# Fitting an antibody to MSMEG_5790

The starting design is an antibody Fv that sits across strands and loops of MSMEG_5790/MSMEI_5637, an uncharacterized protein from Mycolicibacterium smegmatis.

Target: MPAGVDLEKETVITGRVVDGSGQAVGGAFVRLLDGSDEFTAEVVASATGDFRFFAAPGTWTVRALSSAGNGNVTVAPTGAGIHEVDVKVA

Starting design: VH: QVQLVQSGAEVKKPGASVKVSCKASGYTFTKHSIHWVRQAPGQGLEWMGYIKPSDGETKYNEKFKGKATMTSDTSASTAYMELSSLRSDDTAVYYCARLKKNTDHLLYWGQGTTVTVSS VL: DIVMTQSPSTLSASVGDRVTITCKASQSVYYLLAWYQQKPGKAPKLLISDGYTLESGVPSRFSGSGSGTEFTLTISSLQPDDFATYFCQQNYDYPRTFGQGTKLEIK

The two are predicted to dock like this:
Amino acid sequence: MPAGVDLEKETVITGRVVDGSGQAVGGAFVRLLDGSDEFTAEVVASATGDFRFFAAPGTWTVRALSSAGNGNVTVAPTGAGIHEVDVKVA
Amino acid sequence: QVQLVQSGAEVKKPGASVKVSCKASGYTFTKHSIHWVRQAPGQGLEWMGYIKPSDGETKYNEKFKGKATMTSDTSASTAYMELSSLRSDDTAVYYCARLKKNTDHLLYWGQGTTVTVSS
Amino acid sequence: DIVMTQSPSTLSASVGDRVTITCKASQSVYYLLAWYQQKPGKAPKLLISDGYTLESGVPSRFSGSGSGTEFTLTISSLQPDDFATYFCQQNYDYPRTFGQGTKLEIK
């Protein structure tokens, strides 16, 4: 899905997977769950812990799973643009 | 406290239908999907699918398409699963279950409904 | 469909023994693997989520390890309450699938 992002139309959920000390956790498995906690999308975070999803406005849960632990965060974009959220694993 | 209470045991003849209910309490019914899992006597567990009460979206295990129909009634906080054209190999315990919030894992389970199909 | 294969199918053990049950997936499920305990006439009980996360209220003698295609449930010192059937389940892809079960018997 390596197309240019039109921020006037696209809703983007992005951020980094970090550990308890705030350091990036590369290679984590990251899932996007919808408002009913059902699977929607998945990516592997970059070596620097970065992830990105395209999602409609609404309530989402971002789960990260790694050897350093797991974690999740809820994010609720109301419209187009970039919505940044980090996921802490422990 | 999240609770899922299922309808009682059923005994049916081959060719009949059965509708199992799963009444939810202790949470907002439309905020979570209801999954169905079956267990034939002395056998393992099989995931059958889910329904989202919020919009009626369903996802079925292909094995049960055409056999199972999942519905819900939001005014009654109740999910249903209907099994049609029953055969003896549909004899099983049927569970409803709900995910742990913010995870992919089934944490809350109904007590199970035994469906027995015999001639 | 992702096939989950448990071994052994039946395991006989004594109170105090260390018990290991394995679960192999036909393809990588990353960490999306749960372990359930089931006693006769009861619904399954979630013990371990995400390969290694112990659920609240589950005794610390239970532990999970592994990722990708191979996973292990370990009971470090078996107690009378632990005689049950154990199932793994992958939550990576639809349909969700369970292993065939491991019956843990006293002896």

H: and L: mark the binder's heavy and light chains, each numbered sequentially; target residues have no prefix. The heavy chain surrounds the acidic loop bearing D34, D37 and E38. The light chain covers F29, L65 and the loop from S66 to N70. Both offer carboxylates to the arginine pair R31 and R63.

All structures and outcomes here are computed, and none is confirmed by experiment. Each design builds on the running best, initially the starting design.

## The target's loops and their neighbours

Q: With H:Y50Q, H:T103W and L:Y31T, is binding tightened or loosened?

A: Greatly loosened, the prediction says. The original residues touch E38, R63 and the S66 loop respectively. The variant cannot be placed reliably, so its contacts offer no explanation.

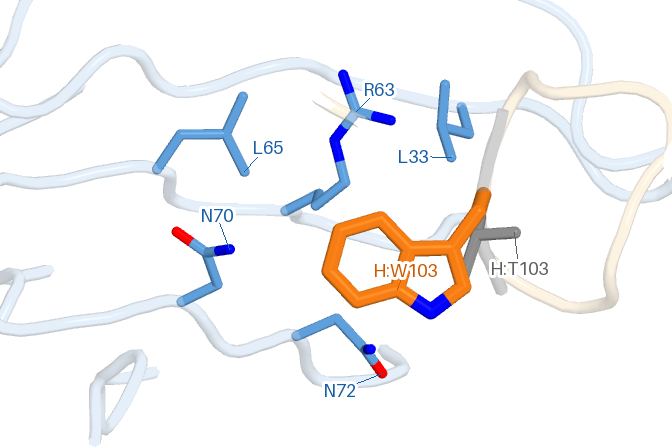
H:T103W near R63 and L65, with the old side chain gray, the new one orange and target residues blue. Each close-up shows one of several predicted models, with close polar atoms joined by dashes; the text counts only contacts that most of the models share.

Q: Would you expect H:K31H and L:Y31Q to loosen the binder's hold?

A: Yes, the modelled hold loosens. H:31 stays peripheral. L:Y31 rests against L65 and S66 and hydrogen-bonds to the S67 backbone, whereas glutamine only grazes the loop. L:Y52 also loses bonds there, suggesting that L:Y31 steadies its neighbours.

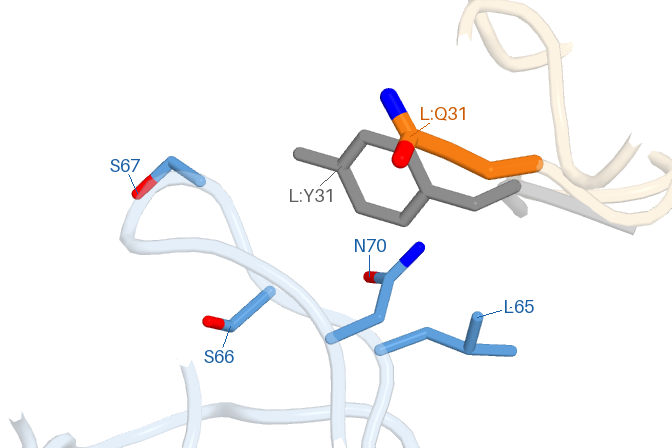
L:Y31Q beside L65, S66, S67 and N70.

Q: Where does the variant with H:K31Q and L:Y94F land relative to the running best?

A: Slightly below it, as predicted. H:31 again only brushes the target. Phenylalanine lacks tyrosine's hydroxyl, and the lost hydrogen bond to E38 and reduced contact with F39 may explain the dip.

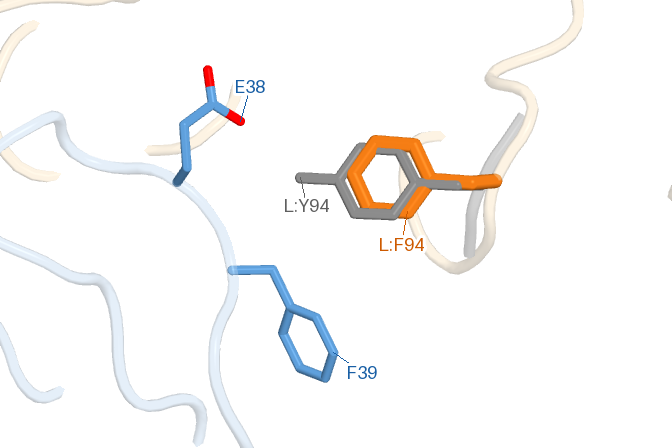
L:Y94F beside E38 and F39.

Q: Where does the design with L:Y31Q and L:T53L stand in terms of binding?

A: Behind the running best in predicted binding. Glutamine again gives up the tyrosine's close fit, and leucine cannot reproduce the hydrogen bond from L:T53 to N70. Both plausibly weaken the grip on the same loop.

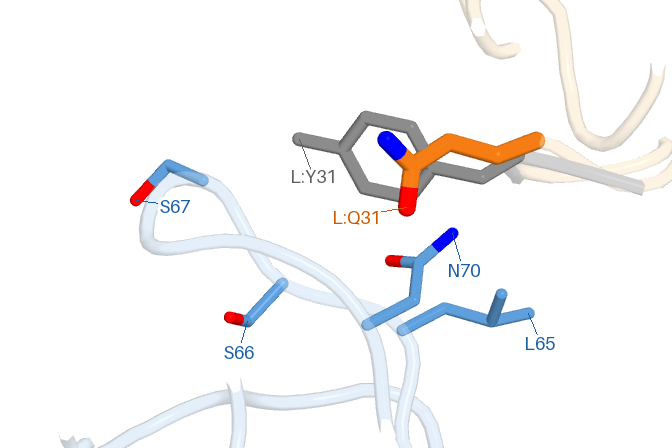
L:Y31Q with L65, S66, S67 and N70.

Q: Do H:K31Y and L:L32E tighten or loosen binding?

A: They loosen computed binding sharply. H:31 remains marginal, while L:E32 gains salt bridges to R31 and R63. However, L:Y31, L:D50 and L:Y52 lose hydrogen bonds. Burying a carboxylate near L:D50 may cost more than the new pairings repay.

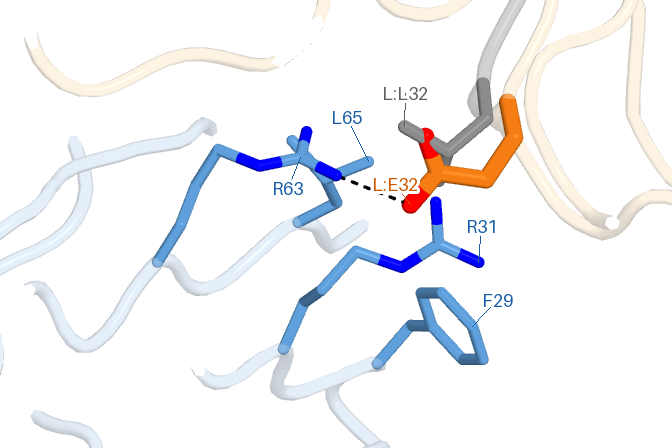
L:L32E among F29, R31, R63 and L65.

Q: Would you expect H:K52N and L:Y31S to loosen the hold?

A: Yes, severely, by prediction. H:K52 pairs with D34 and lies along S36 and E38. Asparagine lacks its charge and reach, and serine lacks the ring of L:Y31. Either could matter, but no dependable pose emerges.

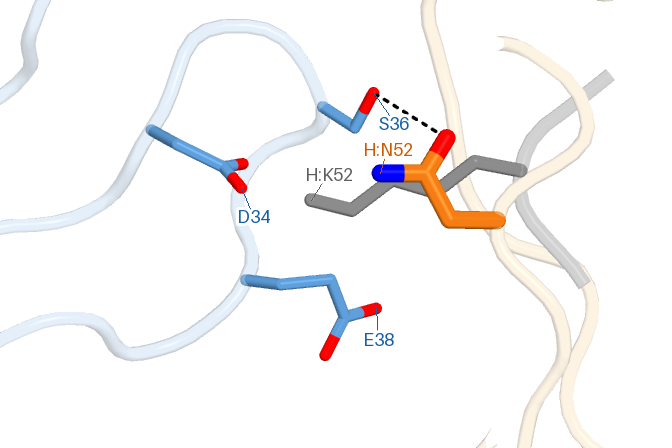
H:K52N near D34, S36 and E38.

Q: Where do H:H32S, L:D50I and L:Y92V put the design?

A: Far below the running best in the model. H:32 hardly engages either way. Isoleucine keeps contact with L65 but forfeits the R63 salt bridge and N70 hydrogen bond, while valine lets go of F29 and E42. Both light-chain edits are plausible causes.

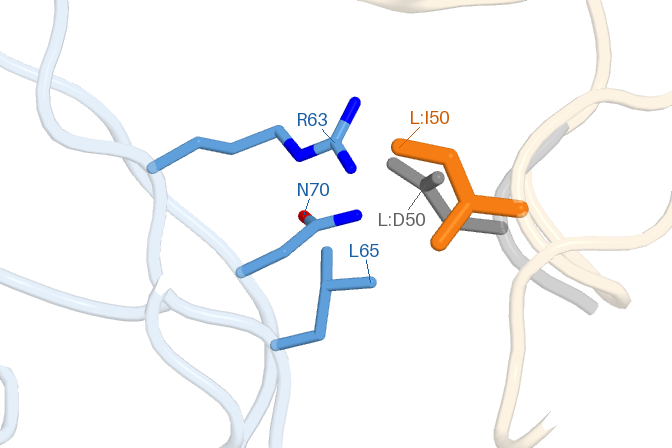
L:D50I beside R63, L65 and N70.

## CDR-L1 and CDR-H3 over the strands

Q: Where does the design with H:N102Y, H:H105Y and L:Y30K stand?

A: Slightly ahead in predicted binding, and it becomes the running best. L:K30 stays against F29 and adds a salt bridge to E42, a possible source of the gain. H:Y102 keeps the backbone bond to D37 and trades T61 and N72 for T74, while H:105 still only skims R63.

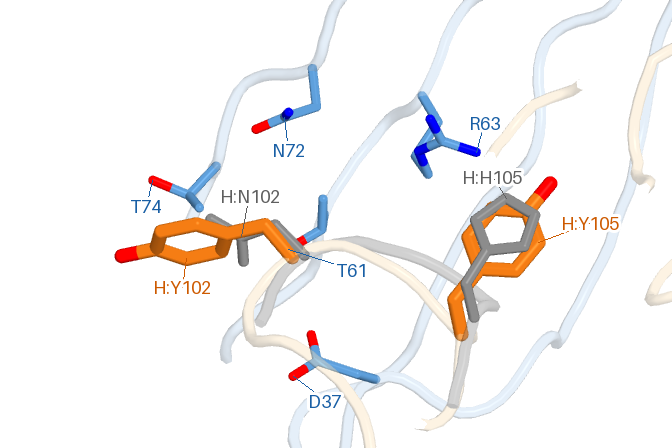
H:N102Y and H:H105Y with D37, T61, R63, N72 and T74.

Q: With L:K30R and L:L32N, is binding tightened or loosened?

A: Tightened, by the look of the model, and both edits carry forward. Arginine preserves the E42 salt bridge. Where leucine leans on R31 and L65, asparagine hydrogen-bonds to R31 and E42, so a neutral amide may suit this charged spot.

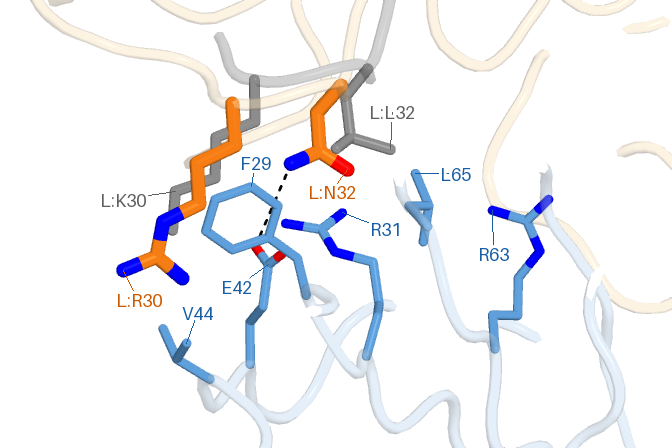
L:K30R and L:L32N near F29, R31, E42 and L65.

Q: Would you expect L:R30K and L:N91T to loosen the hold?

A: Yes, the predicted hold loosens. Lysine retains F29 and E42, and threonine retains the backbone bond to R31, so their own contacts do not explain it. The loss of L:N32's bond to E42 hints at an indirect effect.

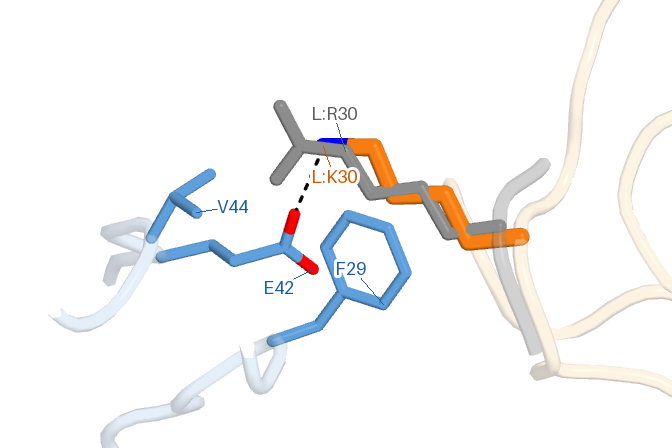
L:R30K beside F29, E42 and V44.

Q: Where does the variant with H:D104E, L:R30K and L:N32L land?

A: About on par in the prediction, so the running best stays. Glutamate reaches R63 as well as R31, lysine keeps the E42 pairing, and leucine exchanges hydrogen bonds for nonpolar contact. Gains and losses may cancel.

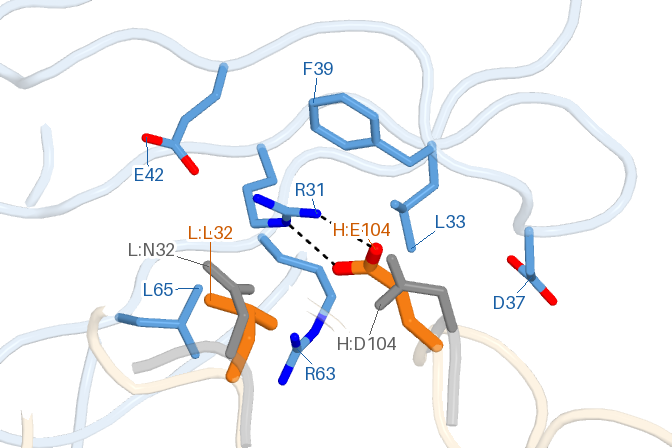
H:D104E and L:N32L among R31, L33, E42, R63 and L65.

Q: Where does the design with L:N32Y and L:Y92Q stand?

A: Behind the running best in computed binding. L:Q92 preserves the backbone bond to R31. L:Y32 covers F29, R31 and L65 but drops asparagine's hydrogen bonds, and L:R30 now lies near the like-charged R31. The ring may crowd the site.

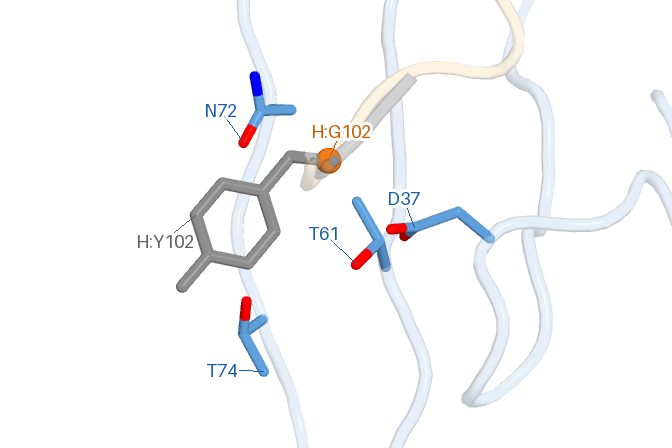
H:Y102G near D37, T61, N72 and T74.

Q: With H:K31D and H:Y102G, is binding tightened or loosened?

A: Loosened, in the model. This design, tried just before the L:N32Y and L:Y92Q pair, starts from the same running best. H:31 stays at the rim. Glycine keeps the backbone bonds to D37 and R63 but loses contact with T61, and may make CDR-H3 too flexible.

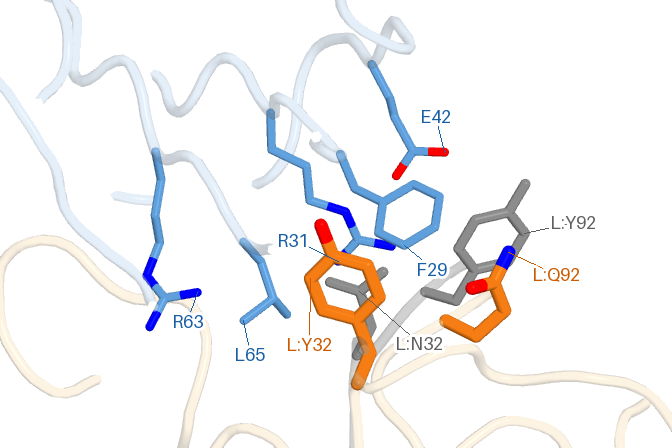
L:N32Y and L:Y92Q among F29, R31, E42 and L65.

Q: Would you expect H:D104E and L:R30K to loosen the hold?

A: No, the predicted hold tightens, and this becomes the running best. Glutamate keeps R31 and L33, lysine keeps F29 and E42, and L:Y31 gains contact with S67. Yet L:N32 loses its hydrogen bonds, so the contacts explain little. The earlier on-par design differs only by L:N32L, which favors asparagine over leucine in this setting.

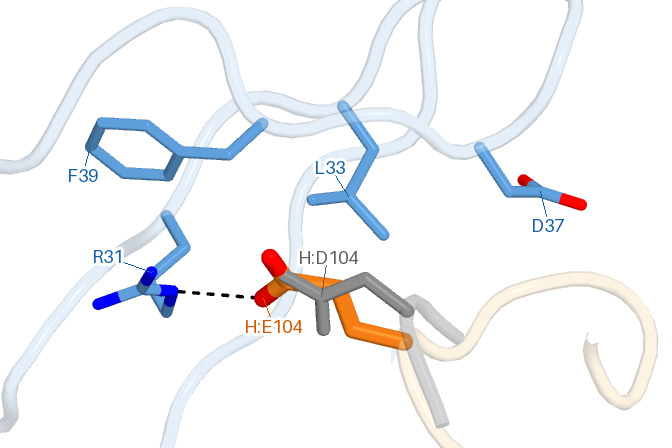
H:D104E beside R31, L33, D37 and F39.

## Around the acidic loop and CDR-H3

Q: Where does the variant with H:K52M and H:T103N land?

A: Far below the running best, by prediction, with no trustworthy pose. Methionine removes the charge that pairs with D34, a plausible cause, although replacing H:T103 beside R63 may contribute.

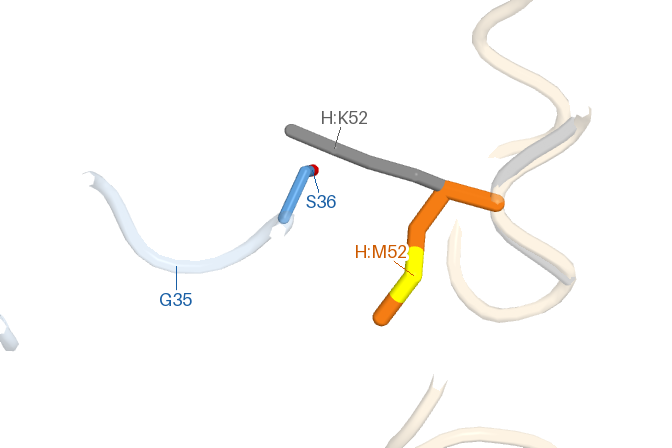
H:K52M near G35 and S36, with the old binder laid onto the new pose.

Q: Where does the design with H:Y102G, L:Y94W and L:R96I stand?

A: Behind in modelled binding. Glycine gives up T61, N72 and the backbone bond to R63, while tryptophan keeps F39 but loses the E38 hydrogen bond. Any relief from removing L:R96's charge near R31 appears too small to compensate.

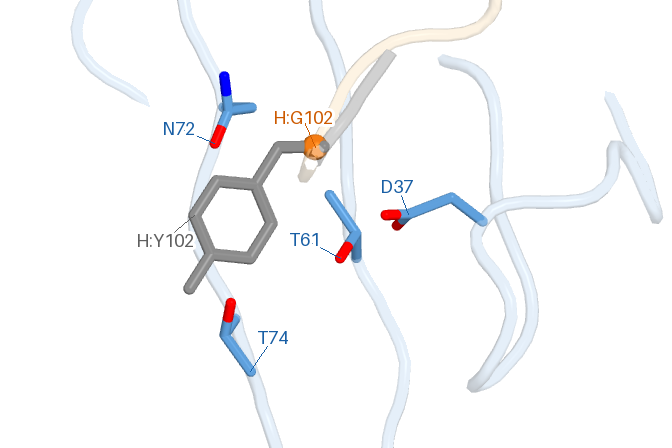
H:Y102G with D37, T61, N72 and T74.

Q: With H:S33A, H:L99K and L:K30L, is binding tightened or loosened?

A: Greatly loosened, as computed. H:K99 gains a salt bridge to E38, but alanine loses its hydrogen bond there and leucine cannot pair with E42. L:Y31 also slips from L65 and S66, suggesting a wider disturbance.

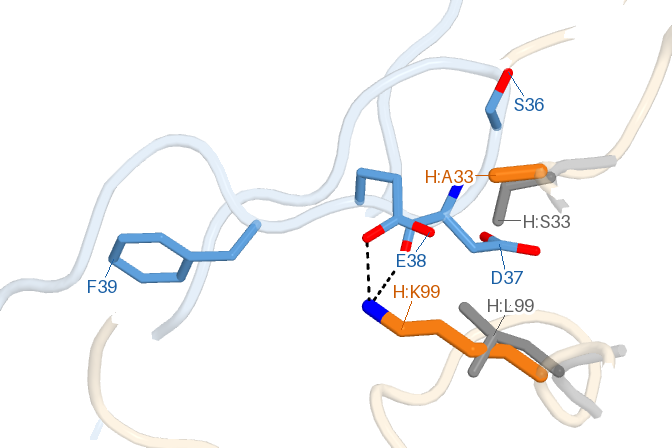
H:L99K and H:S33A beside S36, D37, E38 and F39.

Q: Would you expect H:L99H and H:Y102K to loosen the hold?

A: Yes, the computed hold loosens. Histidine replaces leucine's nonpolar contact at D37 with a bond to its backbone. Lysine keeps tyrosine's contacts and adds a hydrogen bond to T74. These contacts do not account for the decline.

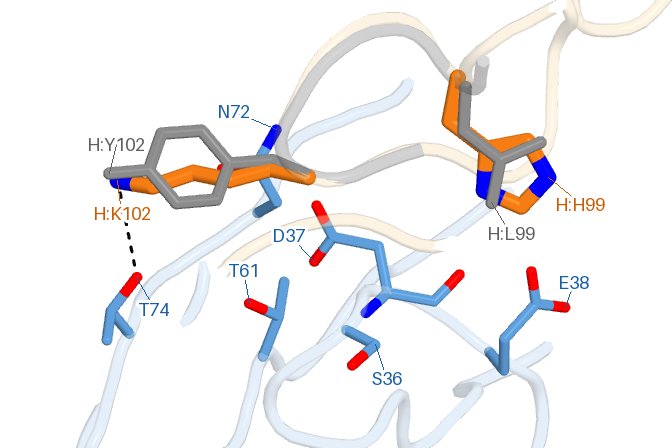
H:Y102K and H:L99H near D37, T61, N72 and T74.

Q: Where does the variant with H:Y102T, H:E104Q and L:Y31T land?

A: Far below the running best in predicted binding. H:T102 loses T61 and N72, glutamine reduces the R31 salt bridge to a hydrogen bond, and L:T31 swaps broad contact for a bond to N70. The losses probably compound.

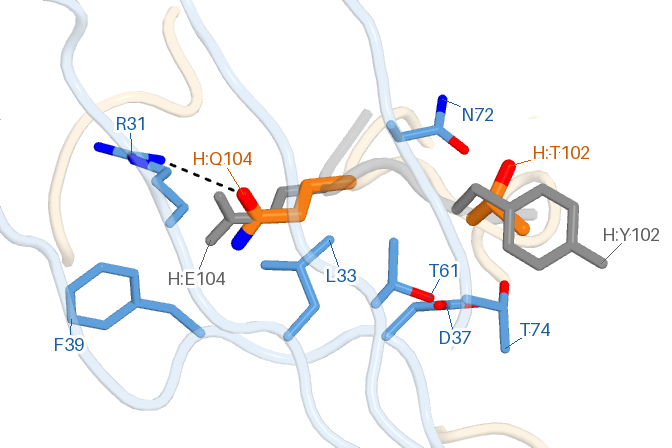
H:Y102T and H:E104Q among R31, L33, D37, T61 and N72.

## The whole interface

The best design carries H:N102Y, H:D104E, H:H105Y, L:Y30K and L:L32N, and its predicted binding is far better than the starting design's.

Its sequence: VH: QVQLVQSGAEVKKPGASVKVSCKASGYTFTKHSIHWVRQAPGQGLEWMGYIKPSDGETKYNEKFKGKATMTSDTSASTAYMELSSLRSDDTAVYYCARLKKYTEYLLYWGQGTTVTVSS VL: DIVMTQSPSTLSASVGDRVTITCKASQSVKYNLAWYQQKPGKAPKLLISDGYTLESGVPSRFSGSGSGTEFTLTISSLQPDDFATYFCQQNYDYPRTFGQGTKLEIK

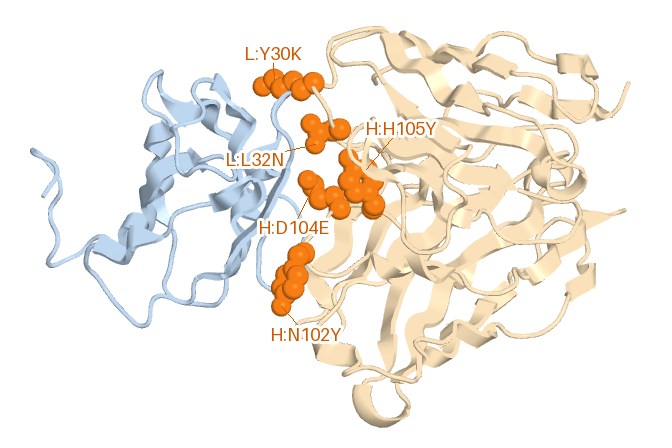
The final complex, with the target pale blue, the binder pale orange and side chains that differ from the start as orange spheres.

At the acidic loop, the predictions favor a positive H:K52 facing D34, hydrogen-bond donors at H:S33, H:H35 and L:Y94 around E38, and leucine at H:99. At the S66 loop, they favor tyrosines at L:31 and L:52, whose rings and hydroxyls can supply both surface contact and bonds to the target backbone.

Across the strands, they favor complementary charges: H:E104 for R31, L:D50 for R63, and lysine or arginine at L:30 for E42. Neutral asparagine suits L:32, and tyrosine at H:102 covers T61 and N72.

They disfavor designs that shrink L:Y31, neutralize H:K52 or L:D50, put glycine at H:102, or place glutamate or tyrosine at L:32, although each of these edits comes with others and individual blame is inferred. An added salt bridge is a poor trade when established contacts nearby give way.